Fitting a helical minibinder to a UspA domain

How do you cover a greasy patch that has charges of both signs around it? That is the problem posed by this site on a UspA domain-containing protein from Capitella teleta. Its nonpolar side chains invite burial, while any acid or base covered with them needs a partner to replace the water it loses.

The target sequence: MADEQKTTVIIAVDGSEHSKSAIACYVNRIHRPGNHVVLSHVIELPDVSHARESHMSPALLRELWEEEMGKSTEIEKKYQEWMKGHGVADVKIRLEGGLKAGQVICRVADEEHACMIVTGTRGLGTIRRTILGSVSDYLIHHSNCPVVVCRHSTD

Our starting binder, of 66 residues: SKSLERLKYIDIFFKALDEAGGNKEKIKEAFREIEREAKKNDPYVEEVIELLKQIKKLALEDADQQ

The two are predicted to dock like this:
Amino acid sequence: MADEQKTTVIIAVDGSEHSKSAIACYVNRIHRPGNHVVLSHVIELPDVSHARESHMSPALLRELWEEEMGKSTEIEKKYQEWMKGHGVADVKIRLEGGLKAGQVICRVADEEHACMIVTGTRGLGTIRRTILGSVSDYLIHHSNCPVVVCRHSTD
Amino acid sequence: SKSLERLKYIDIFFKALDEAGGNKEKIKEAFREIEREAKKNDPYVEEVIELLKQIKKLALEDADQQ
């Protein structure tokens, strides 16, 4: 087997404006010809603990899951197409399901042998008084590879 | 890829819950079968199994309301 040192970059995305900014930042400032890009999107189920508290039926939970899958797939295809249109030839989509997106993204990075994770400062569920969302904060603390945090351009 | 295969367990379990029609023993059996199949040497499947455990609890609680 040839010793190929592929440069694999994970871009953590969730459909937010911060994800769009991270993708643009990658394309404009980070990308190099030959890089293998993996768009990693973790599909978050509704918090089942909260669904149980609200007495949500299993059928409704299934509908919400299927809806989230569909939305995520469409968003990922749009990102992939946009990136290919801007010169990133090798883009793969990786949809994951899980309860803790940061942990899942770290595992994806390990499985893909990524040399770098690119993420936005925040995501759809950004909370409170921190500038970093929970996913980007987790990645910085737990990733086995460098993490690049891209700020939203409109600050 | 392997991640897409793990997500299929969620679809399989929802289908099994639909077929169980609120029967608690069928719900428990469906979960056990999926857990058994999923644990074969895949360190990342545990996260999916934990999620299925929570969905199982939801389904059992829903069956109690019926």

At the outset, binder helix 1 runs past the target's R94, E96, W65 and R62, and helix 3 lies against its L45, L99, L61 and R52. Every structure and binding effect here comes from a prediction model, and none from measurement. Changes are always in the binder, and each candidate is compared with the baseline, the best design so far.

Candidate 1. We change S to R at position 3 and Y to H at position 44, and the ranking holds level. Binder S3 hydrogen-bonds to target R94 and E96, whereas arginine simply leans on I93 and R94. In the binder's loop, H44 gives up the tyrosine's contact with target R107 and E111. New packing, including binder L4 on target L95, may compensate. The baseline stands.

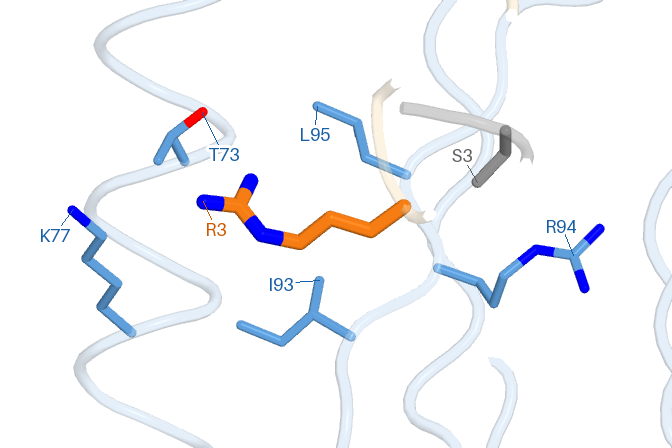
S to R at position 3 near target I93, R94 and L95, with the old side chain gray, the new one orange and target residues blue. Only one of the repeated predictions is pictured each time, with dashes for its possible hydrogen bonds; the description keeps to bonds found in a majority of the models.

Candidate 2. With L to R at position 58 and E to D at position 61, the design scores about the same, so neither is kept. Both sit on helix 3. Arginine still reaches target L61 but trades R52 for V48, and the shorter acid loses the salt bridge to R52. That bridge appears dispensable here.

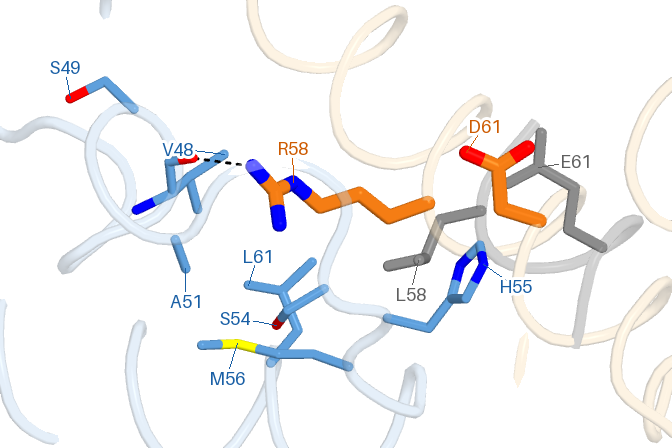
L to R at position 58 and E to D at position 61, near target V48, M56 and L61.

Candidate 3. F to M at position 14, on its own, is computed to be unfavorable. From helix 1, the phenylalanine spans target L61, R62 and W65, while methionine misses W65. A flexible chain probably fills this space less well than a broad, rigid ring. F14 stays.

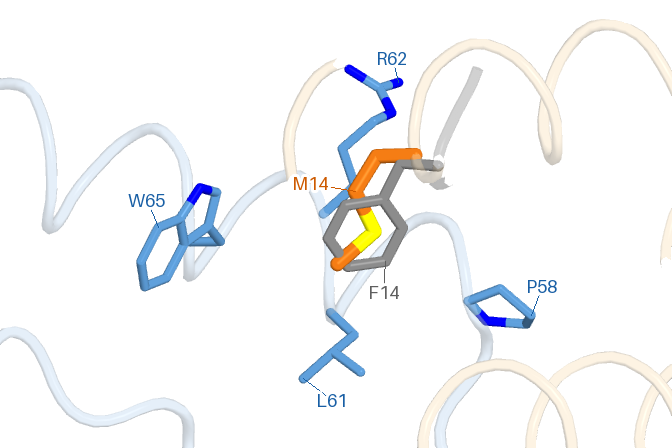
F to M at position 14, with target L61, R62 and W65.

Candidate 4. Next come K to Y at position 15 and K to E at position 57, which leave the ranking essentially unchanged. Either residue at 15 only grazes target R62. Glutamate at 57 removes a positive charge from beside target R52, but no salt bridge follows. We keep the baseline.

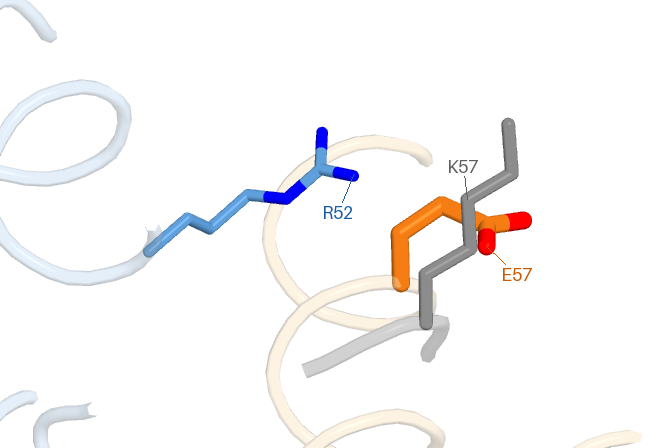
K to E at position 57, beside target R52.

Candidate 5. Three changes on helix 1, L to V at position 7, K to Q at position 15 and L to A at position 17, rank worse and are dropped. Valine touches target M69 and E96 but loses the leucine's hold on W65 and G97. Position 15 still skims target R62, and alanine loses a faint contact with P58. Shortening either leucine could be responsible.

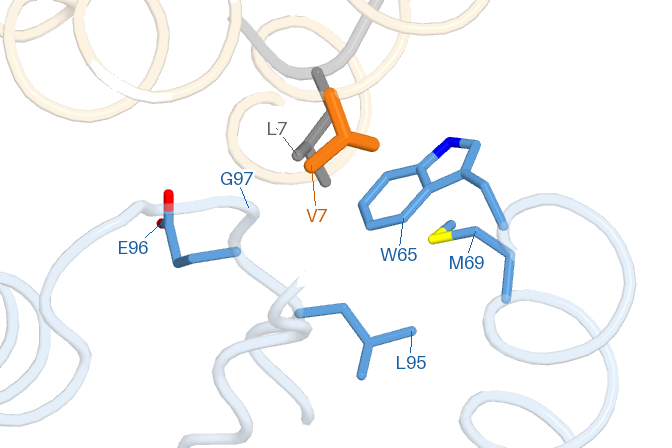
L to V at position 7, among target W65, M69, E96 and G97.

Candidate 6. K to A at position 8, together with L to A at position 58, scores above the baseline. Position 8 has no lasting target contact either way. Alanine at 58 only brushes target R52 and L61, where leucine packed, and binder K57 no longer sits near the like charge of R52. That relief, or alanine's preference for helices, may help, though the contacts give no clear answer. Both changes enter the baseline.

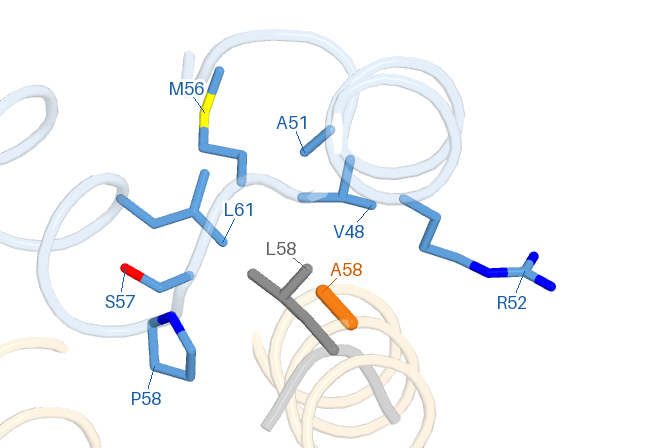
L to A at position 58, facing target V48, R52 and L61.

Candidate 7. L to I at position 51 makes no appreciable difference to the ranking. This helix 3 residue keeps target L45 and L99 and adds G97 and G98, while binder L7 loses target E96. More neighbors need not mean a better fit, and leucine remains.

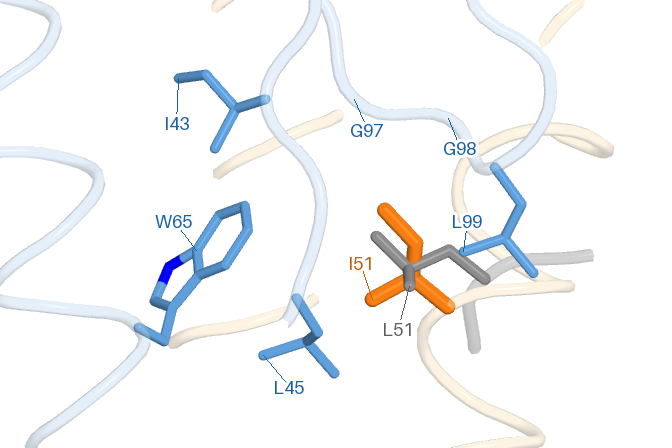
L to I at position 51, with target L45, G97, G98 and L99.

Candidate 8. Combine I to L at position 10, L to F at position 51 and E to H at position 61, and we expect a weaker binder. Position 10 still rests on target W65. The ring at 51 exchanges target L99 for P46, and histidine leaves R52 for H55. Binder I55 also loses target L45. Perhaps the ring is too bulky, but its effect is not isolated. All three are discarded.

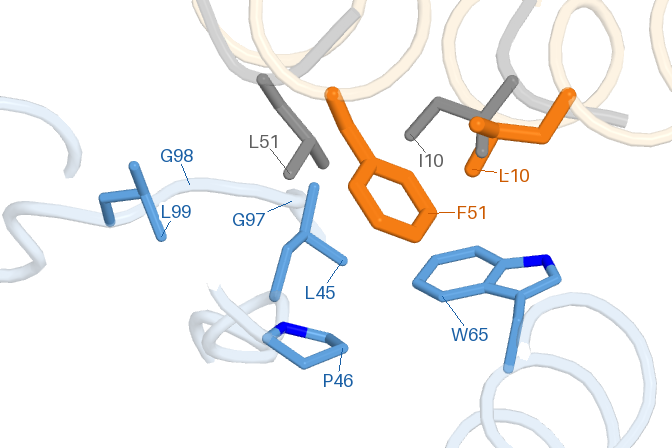
L to F at position 51 and I to L at position 10, with target L45, P46, W65 and L99.

Candidate 9. Now take R to A at position 6, E to I at position 47 and E to D at position 61: the design scores far below the baseline and is set aside. Binder R6 loses salt bridges to target E96 and E111. Position 47 trades its bridge to R107 and its packing on V104 for contact with L45, position 61 lets go of R52, and the pose shifts. Since D61 was tolerated in candidate 2, the lost charges at 6 and 47 are the likelier cause.

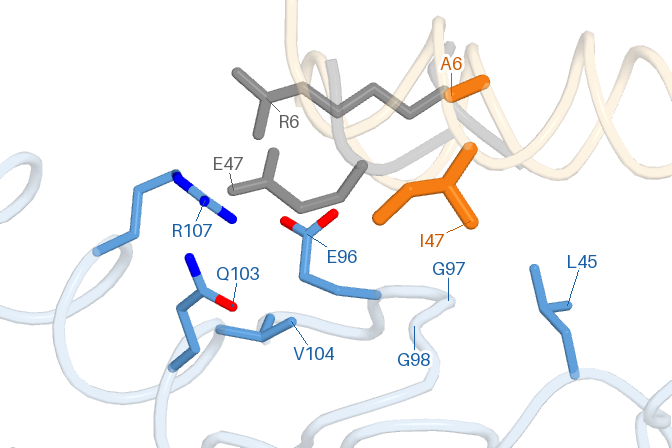
E to I at position 47 and R to A at position 6, near target L45, E96, V104 and R107.

Candidate 10. K to D at position 15, Q to V at position 54 and I to F at position 55 together rank better. Aspartate forms a salt bridge with target R62, which lysine had only grazed. Valine keeps target L99 but releases V48, and phenylalanine reaches L61 as well as L45. Binder L51 moves from target L45 to W65. Charge pairing and fuller nonpolar packing are both plausible contributors, and all three changes carry forward.

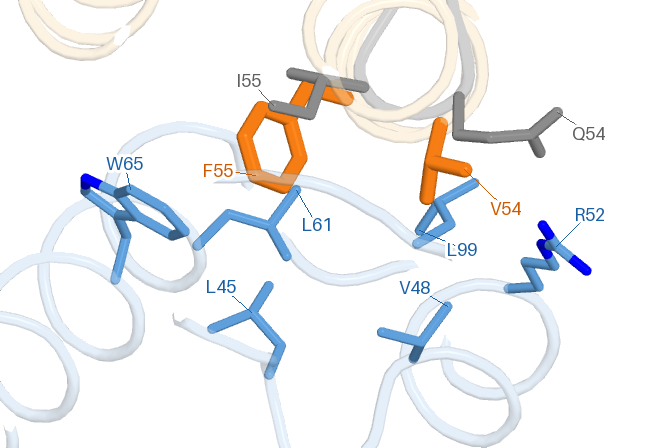
Q to V at position 54 and I to F at position 55, with target L45, V48, L61 and L99.

Candidate 11. The single change V to T at position 48 is computed to be favorable. On helix 3, it replaces a methyl with a hydroxyl, yet both residues merely skim target G97. Binder S3 and R6 gain packing on target E96, hinting at a subtle reseating, but the local contacts do not explain the gain. T48 joins the baseline.

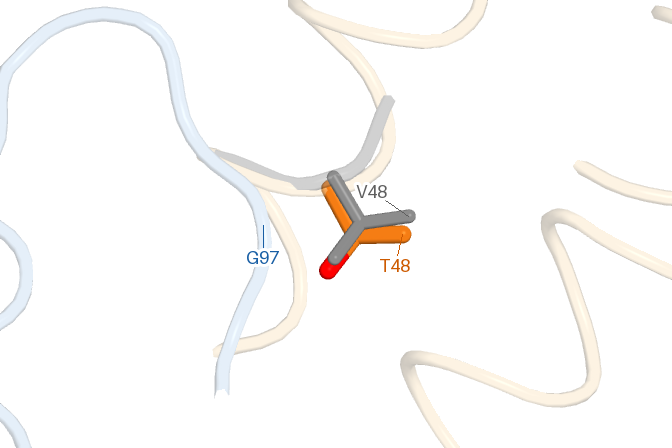
V to T at position 48, next to target G97.

Candidate 12. We revisit L to I at position 51, and on this baseline it ranks worse. Isoleucine keeps target W65 and G97 but swaps L99 for G98, while binder S3, R6 and L7 all lose packing on target E96. The same change was neutral in candidate 7, so the remodelled surroundings may leave less room for branching near the backbone. L51 is retained.

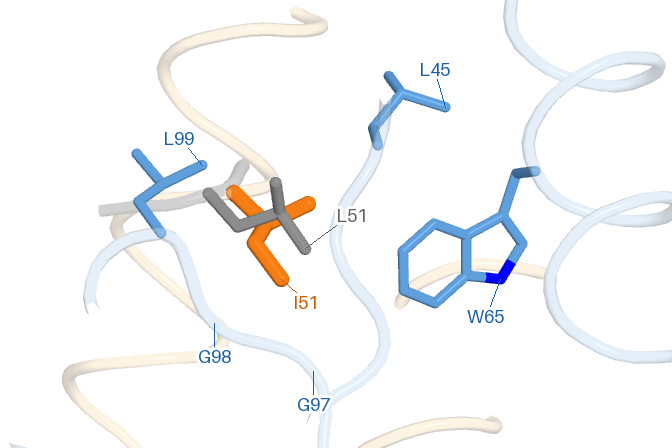
L to I at position 51, among target W65, G97, G98 and L99.

Candidate 13. Pairing L to V at position 17 with L to I at position 51 gives a design expected to be a much weaker binder. Valine still meets target P58, and isoleucine touches W65, G97, G98 and L99. However, binder S3 and L7 lose packing on target E96, and L7 also leaves M69. The drop exceeds that for isoleucine alone, suggesting valine adds a cost. Neither is kept.

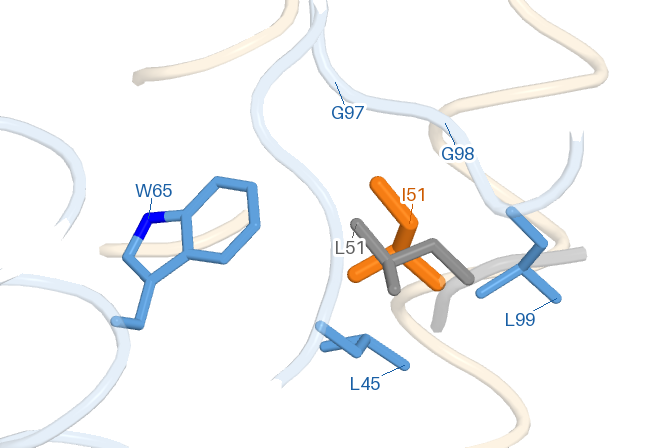
L to I at position 51, with target L45, W65, G98 and L99.

Candidate 14. K to G at position 2 and L to K at position 17 rank far worse, leaving the baseline in place. Glycine loses glancing contacts with target R94 and E111 and could loosen the start of helix 1. Lysine still reaches target P58, but brings a charge to a nonpolar contact. Binder F14 also shifts from target W65 toward P58. Either change could contribute.

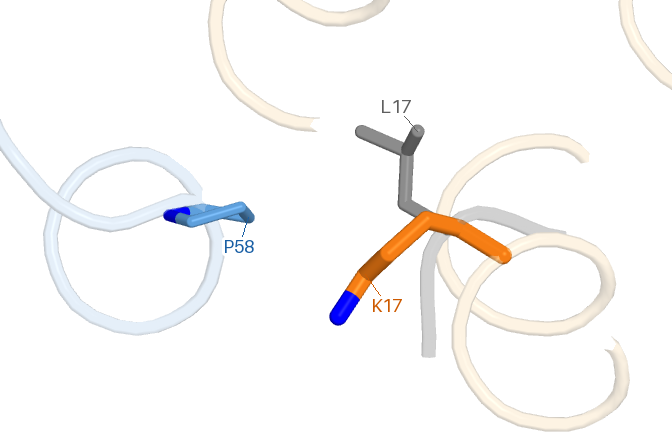
L to K at position 17, against target P58.

Candidate 15. Alone, L to T at position 17 scores below the baseline. The smaller, polar threonine hardly reaches target P58. Alanine, valine and lysine here also appeared in poorer designs, though with other changes, so leucine's combination of length and nonpolar character seems to matter. L17 stays.

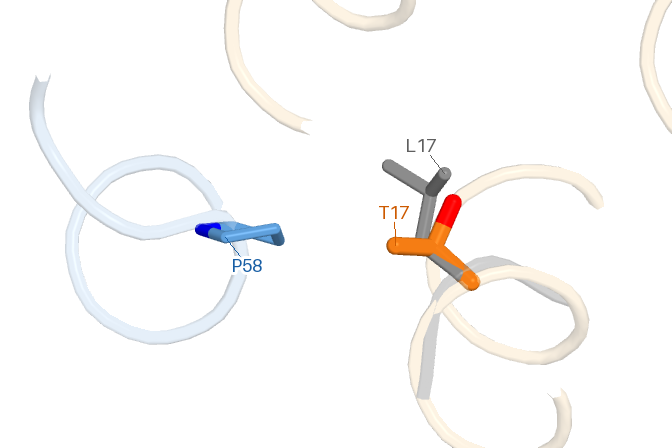
L to T at position 17, near target P58.

Candidate 16. S to G at position 3, Y to N at position 44 and D to E at position 62 come out about even with the baseline. Glycine loses the hydrogen bonds to target R94 and E96, while asparagine makes new ones to R107 and E111. Glutamate keeps target P58 but not S57. Gains and losses may cancel, and none is adopted.

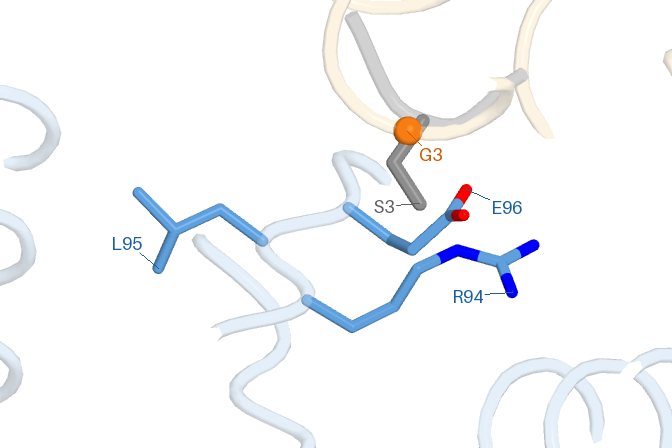
S to G at position 3, with target R94, L95 and E96.

The best design overall is candidate 11, carrying A8, D15, T48, V54, F55 and A58. It ranks far better than the start, with a confidently predicted interface.

Its sequence: SKSLERLAYIDIFFDALDEAGGNKEKIKEAFREIEREAKKNDPYVEETIELLKVFKKAALEDADQQ

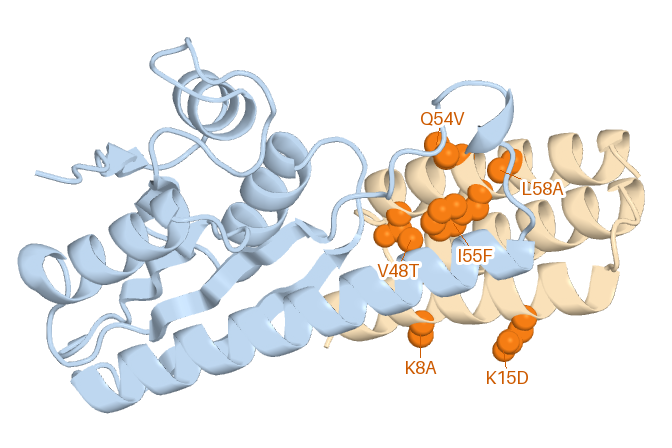
The final complex, with the target pale blue, the binder pale orange and side chains that differ from the start as orange spheres.

So what does this target want? The predictions favor a well-fitted nonpolar center: binder L7, I10, F14 and L51 around target W65, F55 on L45 and L61, V54 on L99, and L17 on P58. Single changes support the aromatic ring at 14, leucine at 17 and, in the final setting, leucine at 51. They also favor threonine at 48, for unclear reasons.

Around that center, the predictions favor complementary charges: binder R6 toward target E96 and E111, E47 toward R107, and D15 toward R62, although this evidence comes from grouped changes. Positions 3, 44, 57 and 61 look more forgiving, and alanine suffices at 58. What they disfavor is giving up the ring at 14, putting a short or polar residue at 17, and stripping the charges from 6 and 47 together.